# Reading the interface between a minibinder and a DUF4186 protein

A phenylalanine on one of the target's helices, with an arginine right beside it, is the most distinctive feature of this binding site. The target is a DUF4186 domain-containing protein from Gammaproteobacteria, and the binder has 65 residues, including a long first helix and an aspartate-rich tail. All structures and binding effects described here come from computational prediction, and none was measured in a laboratory.

Target sequence: MGWQPLMATVDRINAAISARRIYPDIQIMFSIDHVFKRLAASPFRQRFHLGAKEYRYCQDKGPETVSQHAADFIARRLAPSEPEQDGKQTPMRGHPVFIAQHATATCCRGCLEKWHHIPAHTAMTPEQQEYAVRVILHWLHQEMQRPAPVAKERKSNKKISDIPDEAQQLNLL

Starting binder: RARSAAADARTEARLMRKWQRKNDAAHRLERYMDAVAAGLVRPNRRIELGFNIDDDDDDGYNWYQ

This is the structural model for those sequences.
Amino acid sequence: MGWQPLMATVDRINAAISARRIYPDIQIMFSIDHVFKRLAASPFRQRFHLGAKEYRYCQDKGPETVSQHAADFIARRLAPSEPEQDGKQTPMRGHPVFIAQHATATCCRGCLEKWHHIPAHTAMTPEQQEYAVRVILHWLHQEMQRPAPVAKERKSNKKISDIPDEAQQLNLL
Amino acid sequence: RARSAAADARTEARLMRKWQRKNDAAHRLERYMDAVAAGLVRPNRRIELGFNIDDDDDDGYNWYQ
């Protein structure tokens, strides 16, 4: 009833054909398989995981509720042609959808353009919004197959803004 | 906790500015890691160890209404 394991893309396609699902679902499955192969090659995108609080949130709410939250966040925060601050305000913690957005490069319009070929400066269509939600949920389904993370105790913070000048200079690349 | 809409909006605005800054830093780290993987830049352990997305700055904010 909760977060079921995802089948391999071929198995999902065969199940969709057997269940007589419509052709657009099959096209979305191919697109998702392709982008996840690209994400797997990104060391940066592979660093994102749910923390204990977000993992518990997924367990308590279930995939249907989290899917509705993802759709609402995408529609409100990213879908407009010019979202506030180019959508660069997606939190790193708090809601499991936010972590999933960073892991799948659905966190800002620049990332949506680079990784998902959804043009910036044009409102996302309902189909593009549905695709982004499915990408987010695909990652969450995978993440929920991992063991629950251990709750963190108090720690000293290292702010991302403390990244040394060498990393900042890469903006010139 | 205050329940007024104005107080929640101010809290959300502060958090959005914080997250914009953290997103900008994360994108700089992504460009670094991509450059290392492409052989354009030597690995730097200080940069790699300095990034922590499990920051436990507890906002207490309910992001979903």

Every swap is in the binder. Each mutant is compared with the working design, the best so far, which is initially the starting binder.

1. The swaps are M to Q at position 16, Y to F at position 32, G to S at position 50 and I to P at position 53. M16 rests on target Q89 and I53 on target F48, while the others lack steady partners. The combination is predicted to be neutral and is not kept. Both contacts survive, with added hydrogen bonds from Q16 to target Q89 and from the P53 backbone to target R93. Extra hydrogen bonds may bring little when they merely replace bonds to water.

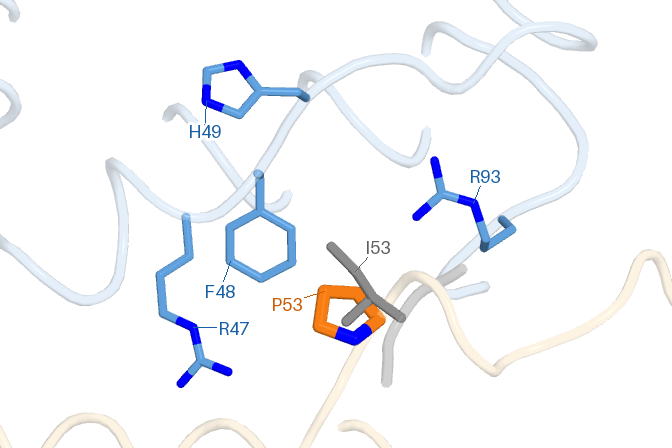
I to P at position 53 near target F48 and R93, with the old side chain gray, the new one orange and target residues blue. In every panel, a dashed line is a polar contact in that particular model; a bond that most other predictions lack is treated as absent in the text.

2. This mutant combines L to S at position 29, F to Y at position 51 and Y to Q at position 64. L29 lies against target F44, the F51 backbone hydrogen-bonds to target R47, and Y64 meets target H69, D72 and F73. It scores below the working design. The binder shifts, Y51 moves to target M92, and Q64 loses target D72. S29 still reaches target F44, but a small polar side chain probably covers that ring poorly.

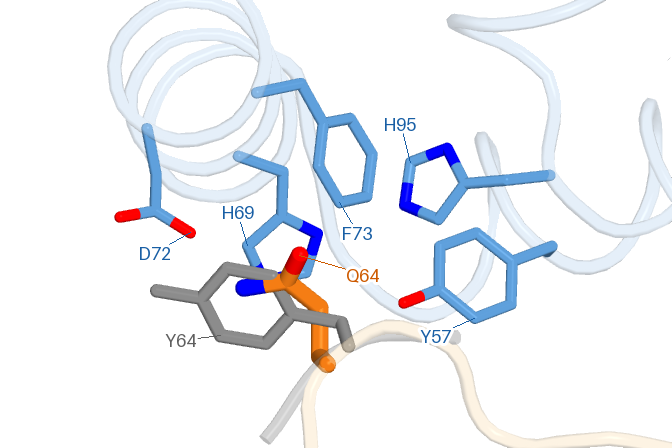
Y to Q at position 64, with target H69, D72 and F73.

3. The long helix takes W to L at position 19, E to A at position 30 and M to A at position 33. W19 covers target Q89, P91 and M92; E30 touches target F44 and forms a salt bridge with R45; M33 contacts target P43, F44 and R47. A much weaker binder is expected. No reliable placement emerges, plausibly because so much packing surface and a charge pair disappear together.

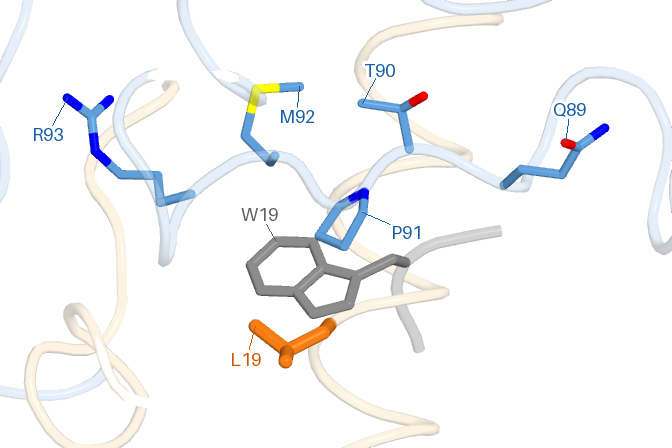
W to L at position 19, beside target Q89, P91 and M92.

4. Next come Q to N at position 20, K to M at position 22, L to Y at position 49 and Y to Q at position 64. Q20 touches target Q85, K22 grazes target M92 and I160, L49 has no steady partner, and Y64 meets target H69, D72 and F73. The mutant scores about level with the working design, which stays. In a shifted pose, N20 hydrogen-bonds to target Q85, and Q64 keeps target H69 and F73. Tolerance of Q64 here suggests that mutant 2 suffered from its other swaps.

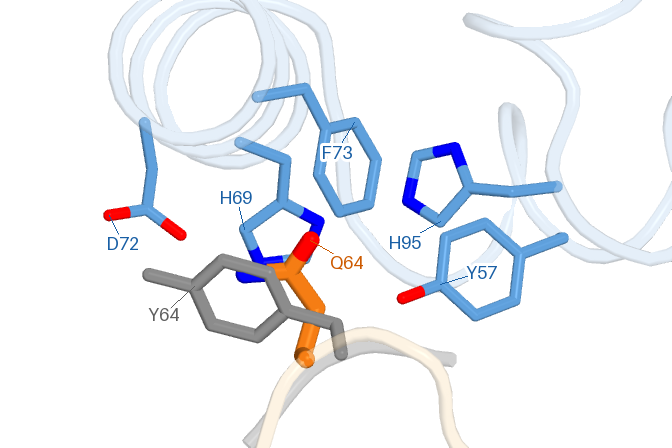
Y to Q at position 64, among target Y57, H69, D72 and F73.

5. Here the swaps are A to T at position 25, E to Q at position 30, M to L at position 33 and V to I at position 41. E30 pairs with target R45, M33 contacts target P43, F44 and R47, A25 brushes target I163, and V41 has no steady contact. The set is predicted to be deleterious. The pose moves, and although Q30 and L33 still touch target F44, their links to the arginines vanish. Losing the salt bridge is a likely cause, since glutamine has glutamate's shape without its charge.

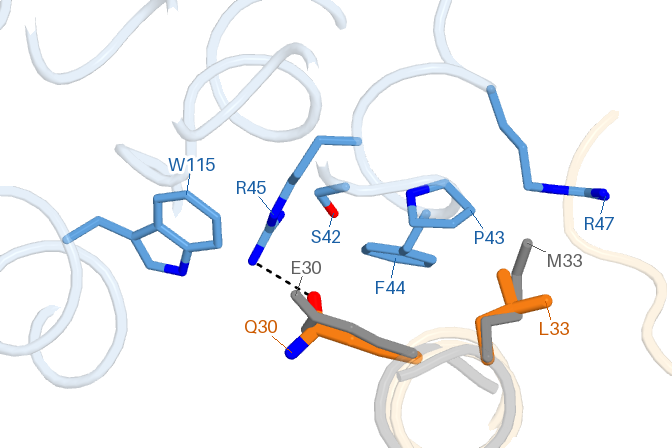
M to L at position 33 and E to Q at position 30, with target P43, F44, R45 and R47.

6. This mutant carries Q to I at position 20, E to D at position 30, I to T at position 47 and Y to F at position 64. On the target, the old residues touch Q85, the F44 and R45 pair, E166 and the patch around F73, respectively. Affinity is expected to fall sharply. The binder finds no dependable pose. Aspartate may be too short to reach target R45, though any of the swaps could contribute.

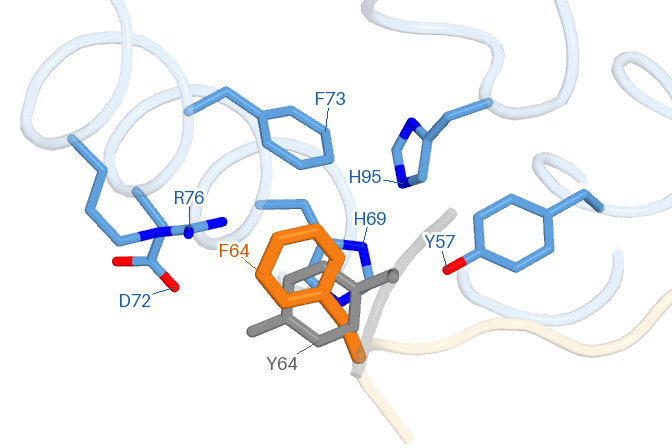
Y to F at position 64, near target H69, D72 and F73.

7. The swaps are M to D at position 16, which rests on target Q89, and G to D at position 60, which has no steady partner. The result is expected to be a weaker binder. D60 gains a salt bridge with target R154, but D16 sits near target E84, and repulsion between those acids may outweigh the gain.

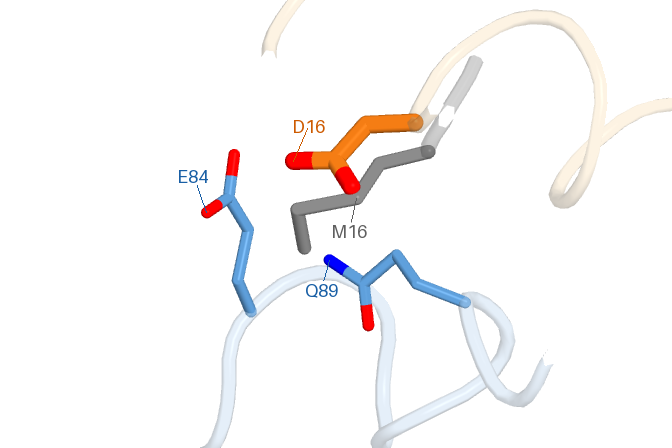
M to D at position 16, with target E84 and Q89.

8. Now come S to P at position 4, A to R at position 5, K to Y at position 18 and D to V at position 59. None of the old residues holds a steady target contact. The combination is predicted to be beneficial and becomes the working design. Y18 hydrogen-bonds to target K158 and lies against it and I163, while V59 also meets K158. With the pose shifted, binder R14 bonds to the backbone of target I160 and I163. The gain probably comes from engaging this C-terminal stretch, where even lysine offers a nonpolar stem for packing.

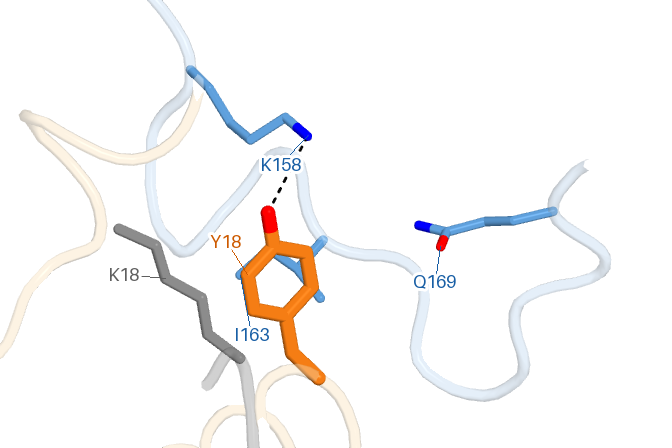
K to Y at position 18, beside target K158 and I163.

9. This mutant has Q to G at position 20, I to P at position 53 and G to D at position 60. Q20 touches target Q85, I53 meets target F48 and R93, and G60 skims target R93 and G94. It scores far below the working design. G20 makes a backbone hydrogen bond with target K88, but the binder moves and its R14 loses the bonds to target I160 and I163. Since P53 was tolerated earlier, helix loosening by glycine is a reasonable suspect.

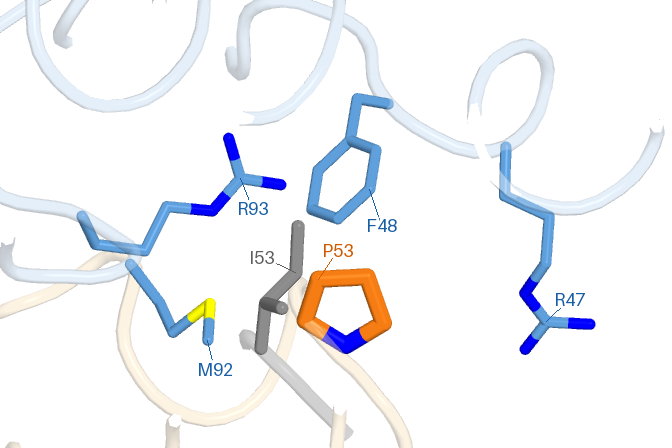
I to P at position 53, with target F48, M92 and R93.

10. The swaps are R to Y at position 3, A to P at position 26 and E to K at position 30. R3 lies near the similarly charged target R76, A26 touches target F44 and M92, and E30 pairs with target R45. They are predicted to be strongly deleterious, and no trustworthy pose results. Proline probably distorts the helix where it crosses target F44, while lysine would face a positive arginine.

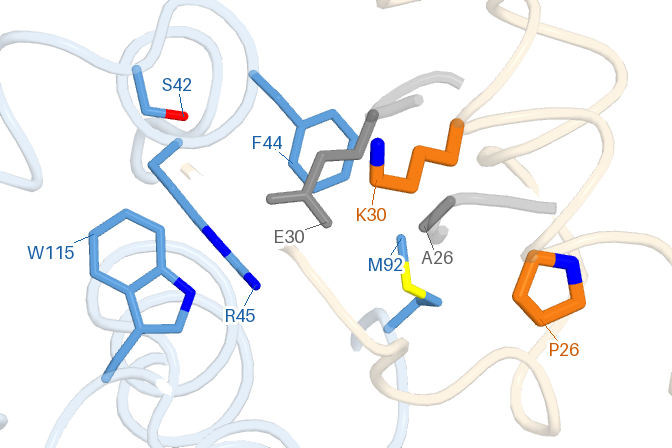
E to K at position 30 and A to P at position 26, near target F44, R45 and M92.

11. The long helix takes R to K at position 28, L to I at position 29, E to Y at position 30 and D to S at position 34. L29 and E30 share target F44, E30 also pairs with target R45, D34 grazes target S42 and P43, and R28 lacks a steady partner. These swaps are expected to reduce affinity greatly. Placement becomes uncertain, perhaps because tyrosine cannot replace the charge pair and isoleucine fits the ring differently.

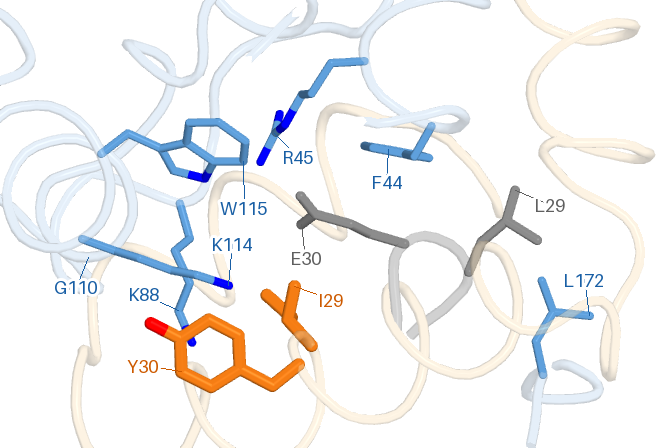
E to Y at position 30 and L to I at position 29, laid onto the earlier pose beside target F44 and R45.

12. The tail takes G to D at position 60 and W to P at position 63. G60 skims target R93 and G94, and W63 lies on target F73, R76 and R77. This mutant scores above the working design and replaces it. D60 forms a salt bridge with target K53, despite nearby E54. P63 sits against target F73 and F98, and binder Y61 gains target P91. Because D60 also appears in mutants 7 and 9, which score lower, the benefit may depend on proline shaping the tail.

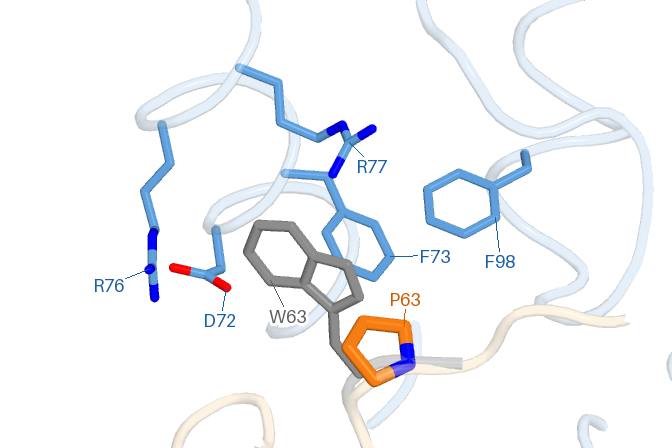
W to P at position 63, among target F73, R76, R77 and F98.

13. The swaps are D to Y at position 57 and Y to G at position 61. D57 contacts target R154 and the K155 backbone. Y61 rests on target P91 and F98 and pairs its backbone with those of R93 and H95. A weaker binder is expected. In the altered pose, Y57 has no steady partner and G61 only brushes target I163, suggesting that the tail has lost an anchor.

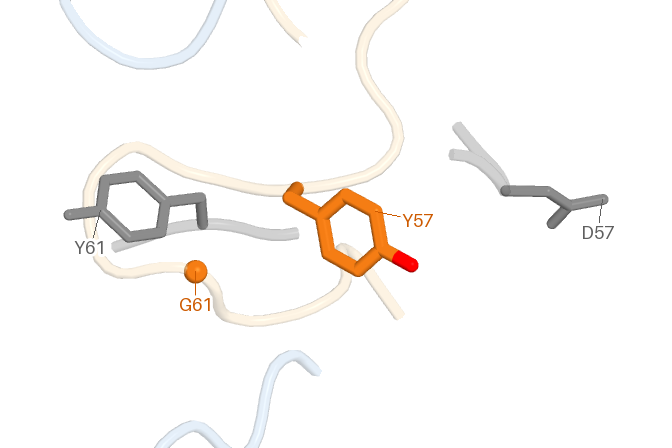
Y to G at position 61 and D to Y at position 57, with the old binder laid onto the new pose.

14. This mutant pairs L to N at position 49 with D to G at position 58. L49 has no steady contact, and D58 only grazes target R93 and K158. The predicted effect is neutral, so the working design stands. The new residues remain just as peripheral, which probably explains the tolerance.

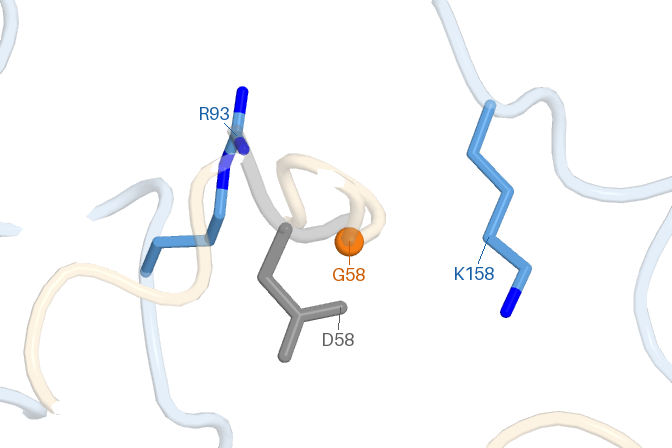
D to G at position 58, near target R93 and K158.

15. Next are L to F at position 15, I to Y at position 47 and D to F at position 56. L15 touches target I160, I47 touches target L173, and D56 forms a salt bridge with target R93. The mutant scores below the working design. The binder repositions: F15 has no steady partner, Y47 meets target I163 and P164, and F56 meets target M92. The new aromatic packing apparently fails to repay the lost charge pair and the displaced helix contacts.

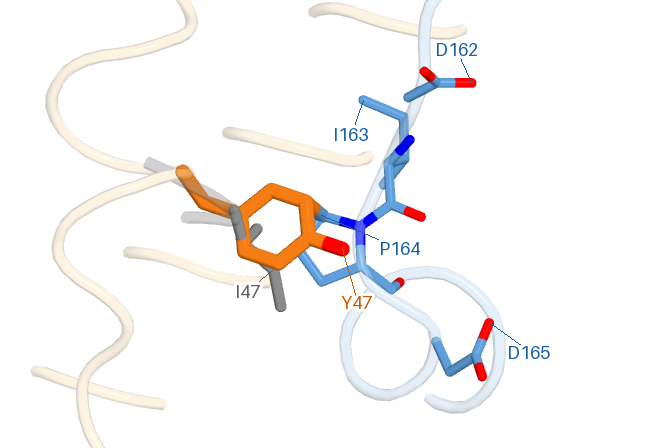
I to Y at position 47 near target I163 and P164, with the old binder laid onto the new pose.

16. The swaps are R to Q at position 1, A to L at position 7 and A to L at position 37, all at sites without steady target contact. They are expected to enhance affinity and are carried forward. L37 now reaches target P43, and binder R14 gains packing against target D165, while Q1 and L7 remain unengaged. Leucine plausibly extends the nonpolar face of the helix, although it is not tested alone.

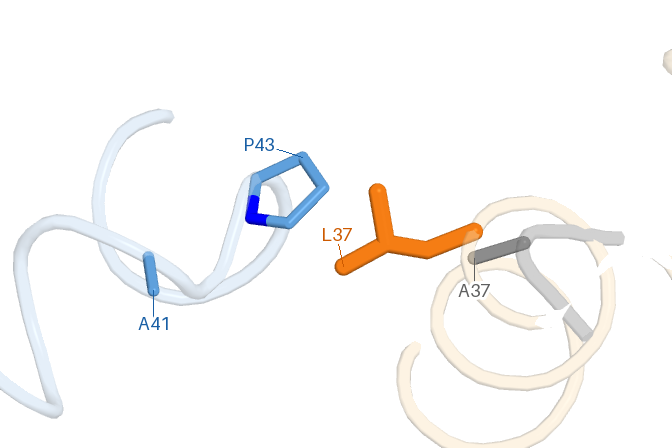
A to L at position 37, beside target A41 and P43.

17. The tail takes N to Y at position 62 and P to R at position 63. N62 lies on target Y57 and H95, and P63 on target F73 and F98. The pair is predicted to be highly deleterious. The pose changes, Y62 only skims target K53, and R63 has no steady partner. Larger side chains, one of them charged, probably disrupt the tail's fit against this aromatic patch.

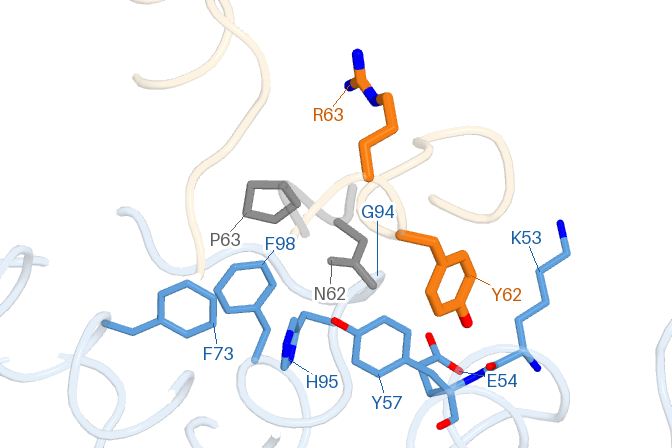
N to Y at position 62 and P to R at position 63, with target Y57, F73, H95 and F98.

18. This mutant combines E to R at position 30 with D to N at position 60. The old residues form salt bridges with target R45 and K53, respectively. It is expected to be a far weaker binder. R30 still touches target F44 but lies near the positive R45 and K114, and N60 keeps only glancing contacts. Lost attraction and added repulsion likely act together.

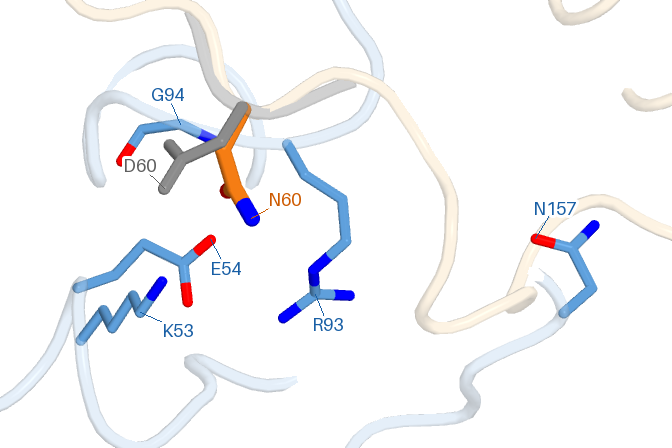
D to N at position 60, near target K53, E54 and G94.

19. The swaps are N to Y at position 23, E to I at position 30, D to Y at position 58 and Y to H at position 64. N23 contacts target K88, Q89 and the T90 backbone, and E30 pairs with target R45. D58 grazes target M92, R93 and K158, while Y64 touches target H69 and F73 and hydrogen-bonds to D72. The mutant scores far below the working design. No credible pose appears, possibly because the salt bridge is gone and Y23 crowds the target's loop.

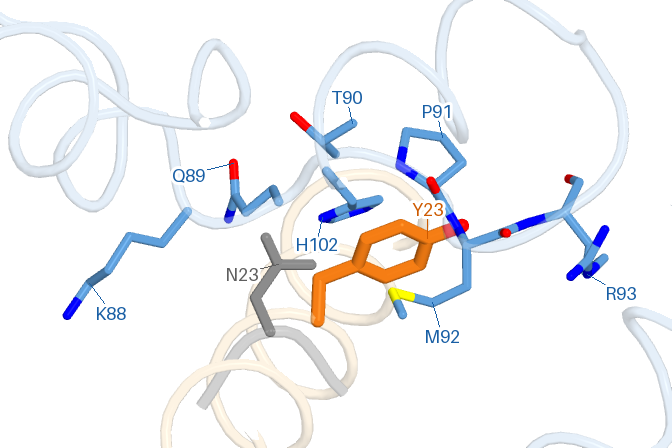
N to Y at position 23, laid onto the earlier pose beside target K88, Q89 and T90.

The best design combines the swaps of mutants 8, 12 and 16. It has a confidently modelled interface and is expected to be a much stronger binder than the start.

Final binder: QARPRALDARTEARLMRYWQRKNDAAHRLERYMDAVLAGLVRPNRRIELGFNIDDDDDVDYNPYQ

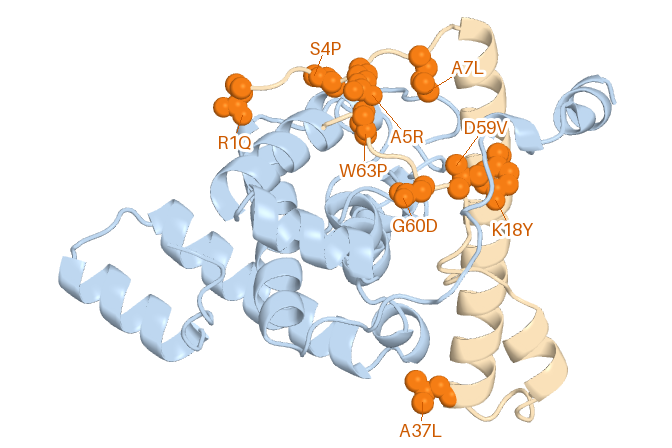
The whole final complex, with the target pale blue, the binder pale orange and side chains that differ from the start as orange spheres.

For this target, the predictions favor a helix that lays nonpolar side chains over target P43 and F44, as binder A26, L29, M33 and L37 do, with glutamate at position 30 facing target R45. Every mutant that replaces E30 scores lower, although each also carries other swaps. Earlier in the helix, the favored design puts aromatic W19 and polar Q20, N23 and D24 against the target loop from Q85 to P91, while binder R14, L15 and Y18 hold the target stretch from I160 to D165.

In the tail, the predictions favor aromatic Y61, compact N62 and P63 against the target patch around F73, H95 and F98. Aspartates at binder positions 54, 56, 57 and 60 complement target R47, R93, R154 and K53, whereas binder positions 49 and 58 appear tolerant. The changes to avoid, as far as these combined swaps show, are proline or glycine in the contacting part of the helix, a positive charge at position 30, an acid at position 16, removal of the large side chains at positions 19 and 61, and simultaneous enlargement of positions 62 and 63.